User: The target is an OmpA-like domain-containing protein from Fusobacteriales: MLNSEAPKEMTIVLDERSLNFDFDKSNVKPEYYDLLNNIKEFVEQNNYEITIVGHTDSIGSNAYNFKLSRRRAESVKAKLLEFGLTEDRIVGIEAMGEEQPIATNETKEGRAQNRRVEFKLIQRENK

The starting antibody Fv has a heavy chain (HC) and a light chain (LC), each numbered sequentially: VH: QITLKESGPTLVKPTQTLTLTCTVSGFSHTSFRDHWIRQPPGKALEWLGVIDSFDKKTYNAAFMSRLTITKDNSKNQVVLTMNNMDPVDTATYYCARGGLYIRYIDYWGQGTLVTVSS VL: DIQMTQSPSSLSASVGDRVTITCKASQDINMRLAWYQQKPGKAPKLLIYDTDWRYTGVPDRFSGSGYGTDFTFTISSLQPEDIATYFCQQYRSYPYTFGQGTKLEIK

This is the structural model for those sequences.
């Protein structure tokens, strides 16, 4: 039975404040393992399916940033699976590169907001 | 596991309305987009349209005057209606899925051949 | 609409050969290109999306490359089970459009 209090859909945004990658790196640093495990448990407890979406700022070529965002999303997926999230809950991975900024790329602060991973959550319906 | 299955008539006369049903199983119907695509014999695939989990529809402009896509979540079904069929509409019709937030298509139904002739 | 032009329309190769198929878009599609394998009488099967990202369970011999308008699909060492028609599809914008296909035969 779905939890009637949890929203049907939501987005969790992990920008530089929440989870960052070293310059030109895509590995998930150990200091973020507890955060990802908490997200995994939240997803399971509320019966969500997730799509993982990688993003970059505008520094670098479009093609390079597309591949970087993909590697980052894959690393996050791999870690969630390692923590025990079943693979059928991950219904997609998207790599957006620099195509969907949420802040200006003209400032350091804006670029930090654009360097992010998003989790798009939708609750499963019991049938 | 994951399945999409097209059903409906295999023979339709010119000017008649085609109705095809896609029945899905093995995944949450409301978590994905449902596409309709057709393949005329010996020709390239043609994308017809899509309906998302919020009932938003986008149709190929070439067909939009004749085309309606609807869904019935209680039955896990997506329905294609295409008016005023013509022999050039003879094709194998597929339903297919894409993710809610992803745009590539990852699973296709087996397809159903629809022949339009007198 | 974005036209997808694929070449060659057919080719014949021997087991173990390297096979290359190209796809050209009439407009910039970034990385939003998929490659499908379709065997006679069967539904298309997704091999590669986002230009070079292999779908789950797809063998390493299948690969893709490109960006923008020019894309390449490669089978590094052709196997007997690879007899099929292969086609590209753009999903940068609606309507989605498909290449006309390349029929691959084994000598």
């Amino acid at each position: 039975m779905l939890n009637s209090e949890a929203p049907k859909e939501m987005t969790i945004v992990l920008d530089e404040r929440s989870l960052n990658f070293d310059f030109d790196k895509s590995n998930v640093k150990p200091e973020y393992y507890d955060l990802l495990n908490n997200i995994k448990e939240f997803v399971e407890q509320n019966n969500y399916e997730i799509t993982i979406v990688g993003h970059t700022d505008s520094i670098g070529s479009n093609a390079y940033n597309f591949k970087l965002s993909r590697r980052r999303a894959e690393s996050v997926k791999a870690k969630l699976l390692e923590f025990g999230l079943t693979e059928d809950r991950i219904v997609g991975i998207e790599a957006m590169g620099e195509e969907q900024p949420i802040a200006t790329n003209e400032t350091k602060e804006g670029r930090a907001q654009n360097r992010r991973v998003e989790f798009k959550l939708i609750q499963r319906e019991n049938k | 596991q994951i399945t999409l299955k097209e059903s409906g008539p295999t023979l339709v006369k010119p000017t008649q309305t085609l109705t095809l049903t896609c029945t899905v199983s093995g995944f949450s119907h409301t978590s994905f987009r449902d596409h309709w695509i057709r393949q005329p014999p010996g020709k390239a695939l043609e994308w017809l349209g899509v309906i998302d989990s919020f009932d938003k529809k986008t149709y190929n402009a070439a067909f939009m005057s004749r085309l309606t896509i609807t869904k019935d979540n209680s039955k896990n079904q997506v329905v294609l209606t295409m008016n005023n069929m013509d022999p050039v509409d003879t094709a194998t019709y597929y339903c297919a899925r894409g993710g809610l937030y992803i745009r590539y298509i990852d699973y296709w139904g087996q397809g159903t051949l629809v022949t339009v002739s007198s | 609409d974005i036209q997808m032009t694929q070449s060659p329309s057919s080719l014949s190769a021997s087991v173990g050969d390297r096979v290359t198929i190209t796809c050209k878009a009439s407009q910039d599609i970034n990385m939003r290109l998929a490659w499908y394998q379709q065997k006679p009488g069967k539904a298309p099967k997704l091999l590669i999306y986002d230009t070079d990202w292999r779908y789950t369970g797809v063998p390493d011999r299948f690969s893709g490359s490109g960006y923008g308008t020019d894309f390449t699909f490669t089978i590094s060492s052709l196997q007997p089970e690879d007899i099929a028609t292969y086609f590209c599809q753009q999903y940068r914008s609606y309507p989605y459009t498909f290449g006309q296909g390349t029929k691959l035969e084994i000598k």

All structures and binding effects here are computed, not measured.

Should LC Arg32Phe be considered a gain-of-binding variant?

Expert: No, it is predicted to be neutral. The arginine forms salt bridges with target Glu94 and Glu99 and a hydrogen bond to the Ala95 backbone. Phenylalanine instead rests against target Phe66, Met96 and Glu99, and this packing may offset the lost polar contacts. The starting sequence remains the working design.

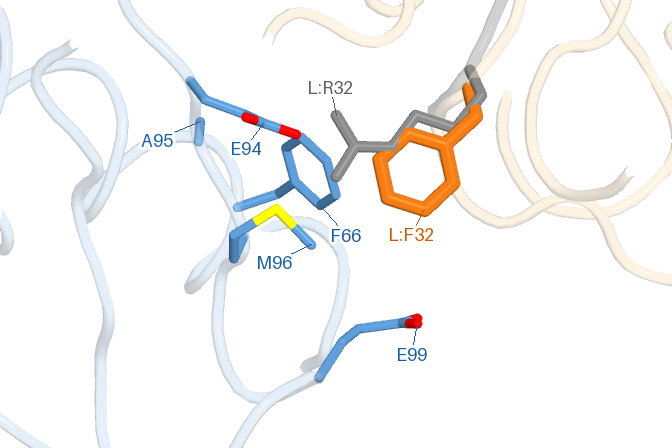
LC Arg32Phe near target Phe66, Glu94 and Glu99, with the old side chain gray, the new one orange and target residues blue. Dashes in these pictures mark polar contacts in a single prediction; the text follows the consensus of the predictions, so the two can differ.

User: Does LC Asp50Tyr retain, exceed or fall short of the working design's binding?

Expert: It is predicted to fall far short. Aspartate lies against Phe66 on a target helix. The tyrosine variant cannot be placed reliably, so crowding by the ring is only a possible explanation.

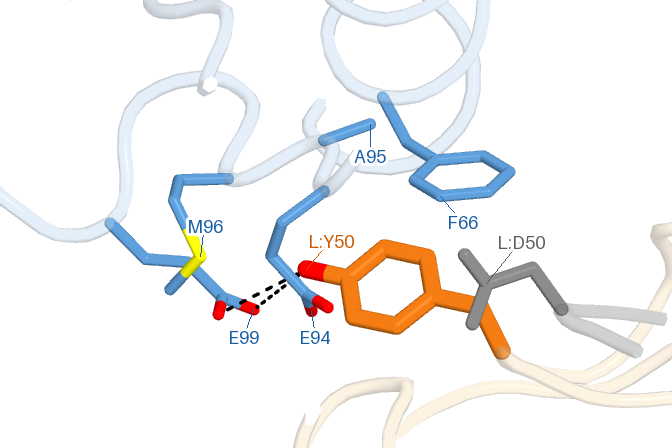
LC Asp50Tyr with target Phe66, Glu94 and Met96.

User: Up, down or flat: how does LC Trp53Val affect binding?

Expert: Up, in the prediction. Tryptophan contacts target Arg70, Glu74 and Ile93 and hydrogen-bonds to Glu74, whereas valine keeps only Arg70. Elsewhere, HC Tyr101 gains target Ile122, and HC Ile102 trades Glu94 for Thr51 and Ile93. The smaller side chain may let CDR-H3 settle better against the target's strands. The swap joins the working design.

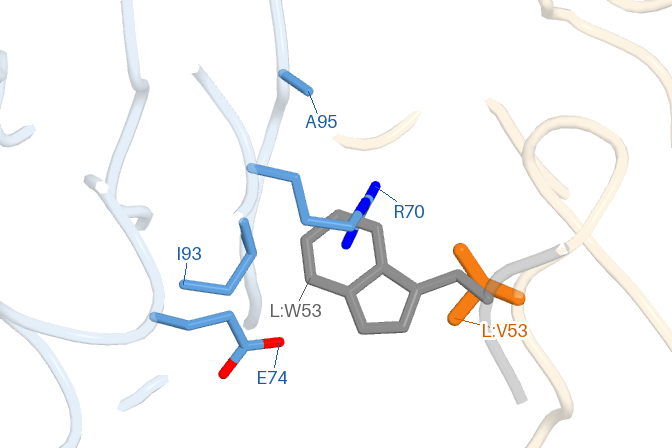
LC Trp53Val with target Arg70, Glu74 and Ile93.

User: Is binding lost with HC Ser31Leu?

Expert: Yes, predicted binding declines. Serine hydrogen-bonds to target Glu49 and touches Val91. Leucine meets target Glu49 and Ile122 without that bond, and HC Ile102 loses its contacts with Thr51 and Ile93. The added bulk may disturb the neighboring loop's fit.

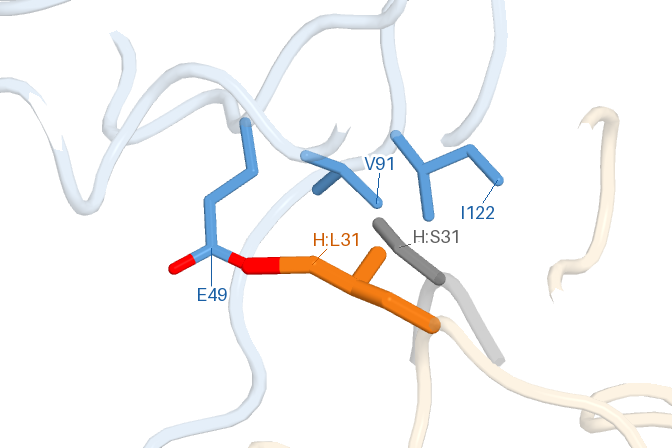
HC Ser31Leu with target Glu49, Val91 and Ile122.

User: Does the antibody bind better with HC Ser31Gly?

Expert: No, modelled binding is about the same. Glycine gives up serine's contacts with target Glu49 and Val91 and only grazes Ile122. The hydroxyl therefore looks dispensable, suggesting that leucine's problem is size. Serine stays in the working design.

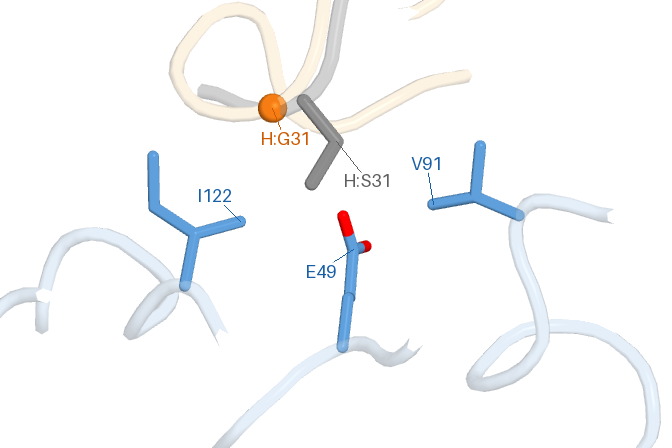
HC Ser31Gly with target Glu49, Val91 and Ile122.

User: Tell me plainly whether HC Phe54Thr with HC Tyr101Arg helps or harms binding.

Expert: The pair harms predicted binding severely. The phenylalanine leans on target Glu9, while the tyrosine hydrogen-bonds to Glu9 and covers Thr51, Lys120 and Ile122. With both rings replaced, no dependable bound arrangement emerges. Lost aromatic packing is a plausible cause, but neither swap can be blamed individually.

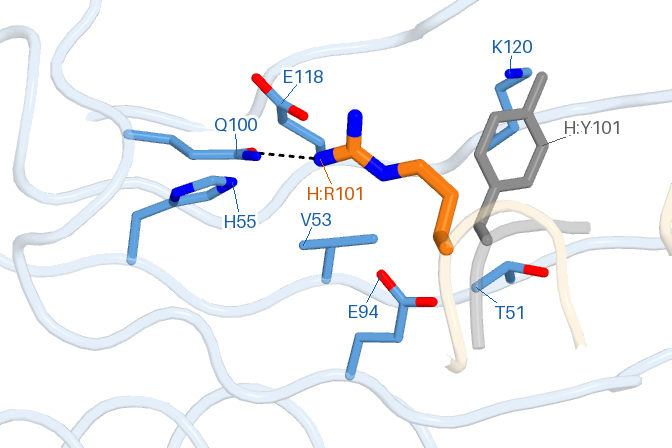
HC Tyr101Arg with target Thr51, Glu94 and Lys120.

User: Should HC Tyr104Arg count as a gain-of-binding variant?

Expert: Yes, it is predicted to gain binding. Tyrosine has no stable target contact, and arginine just brushes target Ile93 and Glu94. Backbone hydrogen bonds appear from HC Ser31 to target Glu49 and from HC Arg103 to Glu94, while HC Thr30 leaves Glu125. A positive charge near the acidic Glu94 may help position the loop. The arginine is carried forward.

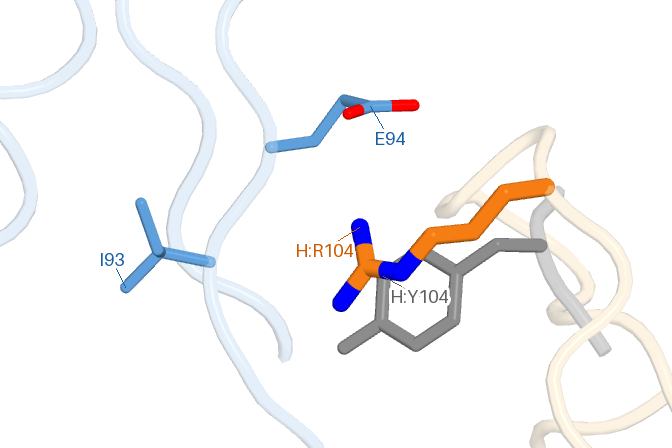
HC Tyr104Arg with target Ile93 and Glu94.

User: Determine whether HC Arg104Val retains, exceeds or falls short of the working design's binding.

Expert: It falls far short in the prediction. Valine loses arginine's light touch on the target, both newly gained backbone bonds disappear, and HC Ile102 parts from target Val91. An added contact between LC Tyr67 and target Phe66 does not compensate. Arginine seems to matter mostly through its neighbors.

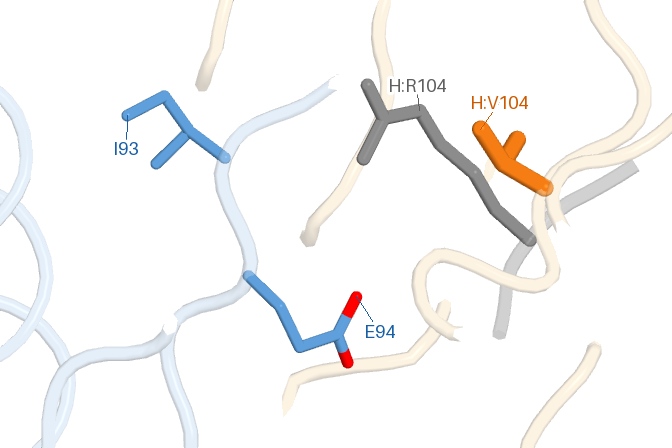
HC Arg104Val with target Ile93 and Glu94.

User: Is binding up, down or flat with HC Leu100Phe?

Expert: Flat, as computed. Both hydrophobic side chains sit against target Ile122, so the ring finds no new partner. HC Ser31 loses its backbone bond to target Glu49 at no evident net cost. Leucine stays.

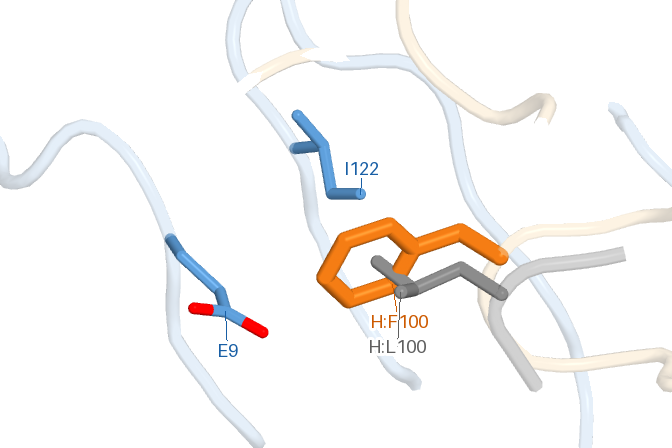
HC Leu100Phe with target Glu9 and Ile122.

User: Is binding lost with HC Thr30Asn and HC Ser31Gly together?

Expert: No, a gain is predicted. Threonine hydrogen-bonds to target Glu49 and touches Ile122. Asparagine bonds to the target's Gln123 backbone and holds Glu49 through its own backbone. Glycine keeps serine's backbone bond to Glu49 but sheds its other contacts. Nearby, HC His29 gains target Glu49 and Val91, while HC Phe32 loses Val91 and HC Ile102 loses Ile93.

Glycine's neutral result in an earlier background hints that asparagine contributes, but the two may act together. Both enter the working design.

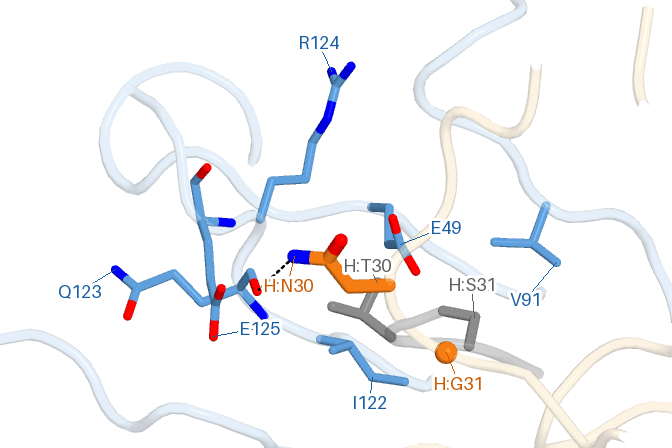
HC Thr30Asn and HC Ser31Gly with target Glu49, Ile122 and Gln123.

User: Does the antibody bind better with LC Arg32Tyr?

Expert: No, it is expected to bind about the same. Like arginine, tyrosine contacts target Phe66 and hydrogen-bonds to the Ala95 backbone. The salt bridges to Glu94 and Glu99 go, and LC Tyr67 picks up target Ala63. The charge again looks optional, though arginine stays.

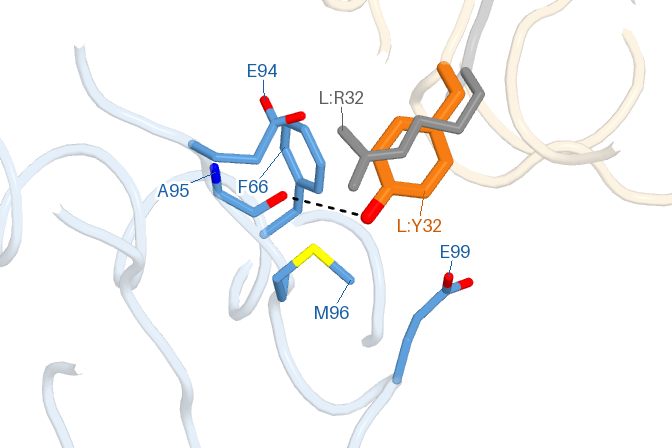
LC Arg32Tyr with target Phe66, Glu94, Ala95 and Glu99.

User: Plainly, does HC Gly31Trp help or harm binding?

Expert: It harms predicted binding. Glycine offers only a backbone bond to target Glu49, whereas tryptophan bonds to Glu49 and spreads across strand residues including Thr51, Val91 and Ile122. However, HC His29 loses target Glu49 and Val91, and HC Asn30 loses its backbone bond to Glu49 while gaining Ile122. As with leucine, bulk here appears to cost the neighbors more than it adds.

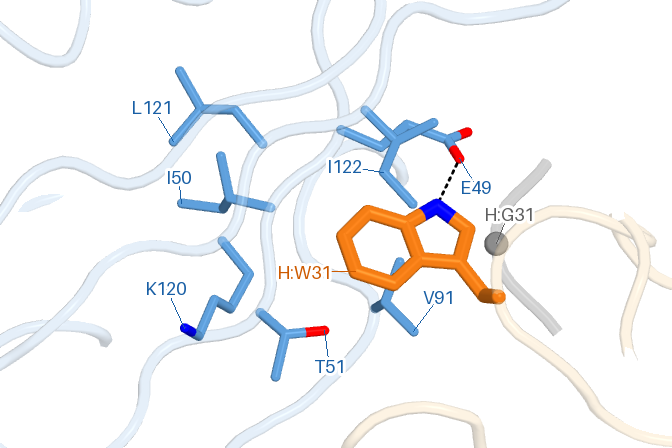
HC Gly31Trp with target Glu49, Thr51, Val91 and Ile122.

User: Should HC His29Tyr be considered a gain-of-binding variant?

Expert: Yes, modelled binding improves. Tyrosine preserves histidine's packing with target Glu49 and Val91 and its hydrogen bond to the Asp88 backbone. It also nestles against Asp88 and Ile90 and bonds to the Ile90 backbone, probably thanks to its longer reach. LC Arg32 loses its salt bridge to target Glu99, but the swap joins the working design.

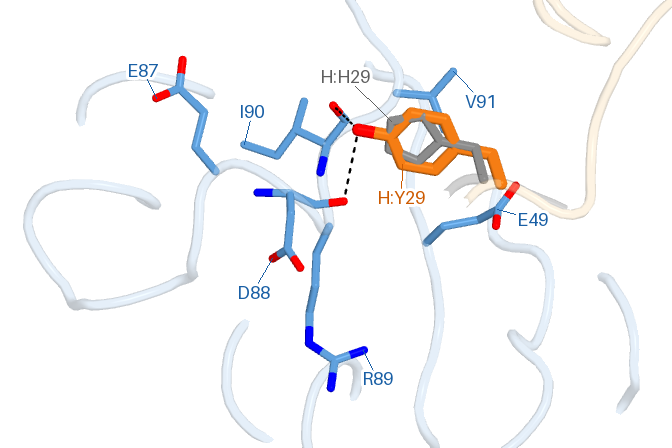
HC His29Tyr with target Glu49, Asp88, Ile90 and Val91.

User: Does LC Arg32Ser retain, exceed or fall short of the working design's binding?

Expert: It is predicted to retain it. Serine only skims target Phe66 and drops arginine's links to Glu94 and the Ala95 backbone. HC Arg103 takes over both links, which may explain the tolerance. The working design is unchanged.

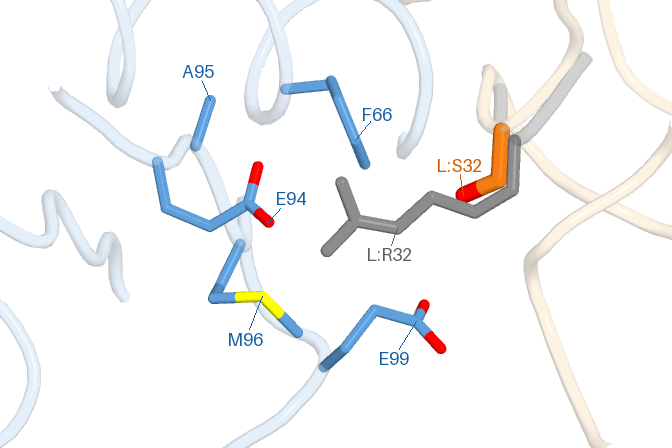
LC Arg32Ser with target Phe66, Glu94 and Ala95.

User: Up, down or flat for LC Asp50Arg?

Expert: Sharply down, by prediction. In the working design, aspartate touches target Phe66 and forms a salt bridge with Arg70, despite lying near the like-charged Glu94. The variant yields no trustworthy placement. Repulsion from target Arg70 could contribute, but uncharged tyrosine also fares badly, so limited room may be the shared cause.

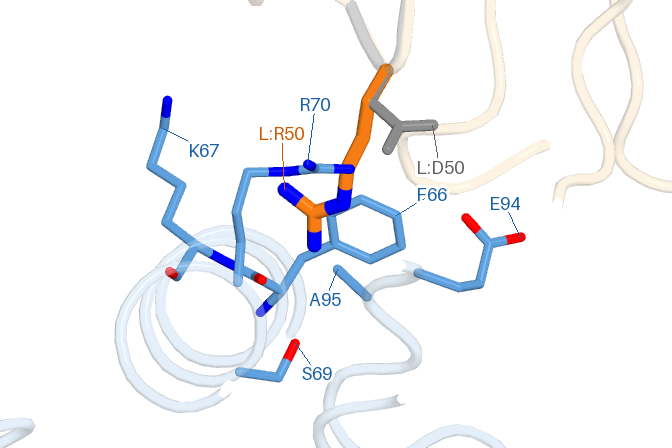
LC Asp50Arg overlaid on the working design's pose, with target Phe66, Arg70 and Glu94.

User: Is binding lost with HC Asn30Arg?

Expert: No, it is predicted to be preserved. The backbone bond to target Glu49 survives, and contact with Ile122 replaces the bond to Gln123. LC Tyr49 also gains target Arg70. These exchanges seem to balance, and asparagine stays.

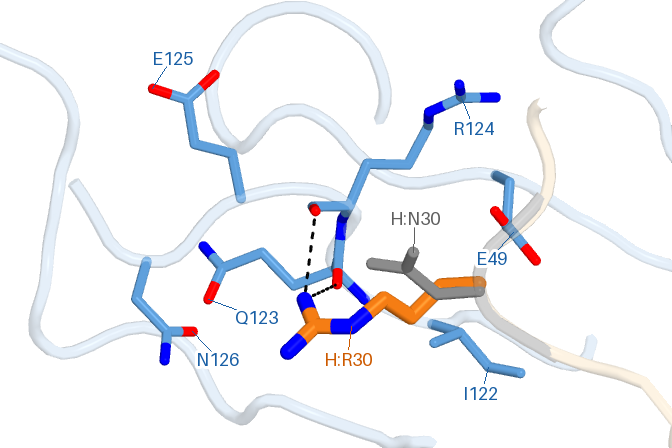
HC Asn30Arg with target Glu49, Ile122 and Gln123.

User: Which design is best overall?

Expert: The one combining HC His29Tyr, HC Thr30Asn, HC Ser31Gly, HC Tyr104Arg and LC Trp53Val, which is predicted to bind far better than the start and has a confidently modelled interface.

Its sequence is: VH: QITLKESGPTLVKPTQTLTLTCTVSGFSYNGFRDHWIRQPPGKALEWLGVIDSFDKKTYNAAFMSRLTITKDNSKNQVVLTMNNMDPVDTATYYCARGGLYIRRIDYWGQGTLVTVSS VL: DIQMTQSPSSLSASVGDRVTITCKASQDINMRLAWYQQKPGKAPKLLIYDTDVRYTGVPDRFSGSGYGTDFTFTISSLQPEDIATYFCQQYRSYPYTFGQGTKLEIK

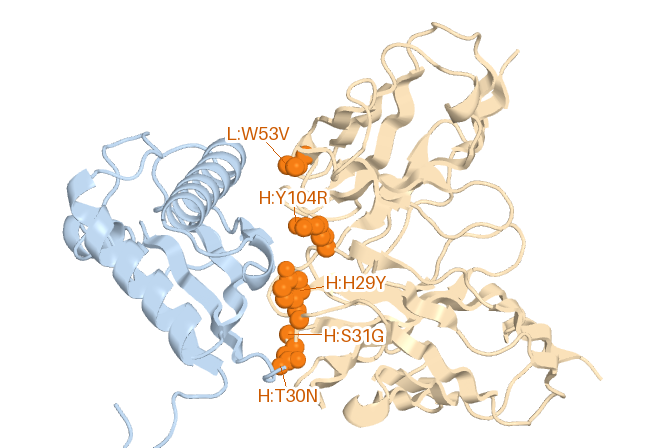
The whole final complex, with the target pale blue, the binder pale orange and side chains that differ from the start as orange spheres.

User: What does this target want from a binder?

Expert: The predictions favor hydrophobic packing on its strands, supported by backbone hydrogen bonds. HC Leu100, HC Tyr101 and HC Ile102 cover the patch around target Thr51, Val91 and Ile122, with arginine preferred at HC 104 near Glu94. In CDR-H1, they favor tyrosine at HC 29, reaching the target backbone at Asp88 and Ile90, then asparagine or arginine at HC 30 and a small residue at HC 31, both holding target Glu49 through their backbones.

Against the target helix bearing Phe66 and Arg70, they favor compact side chains: aspartate at LC 50 and valine at LC 53. LC 32 accepts phenylalanine, tyrosine or serine despite arginine's salt bridges. The predictions argue against bulk at LC 50 or HC 31, valine at HC 104, and replacing the rings of HC Phe54 and HC Tyr101 together.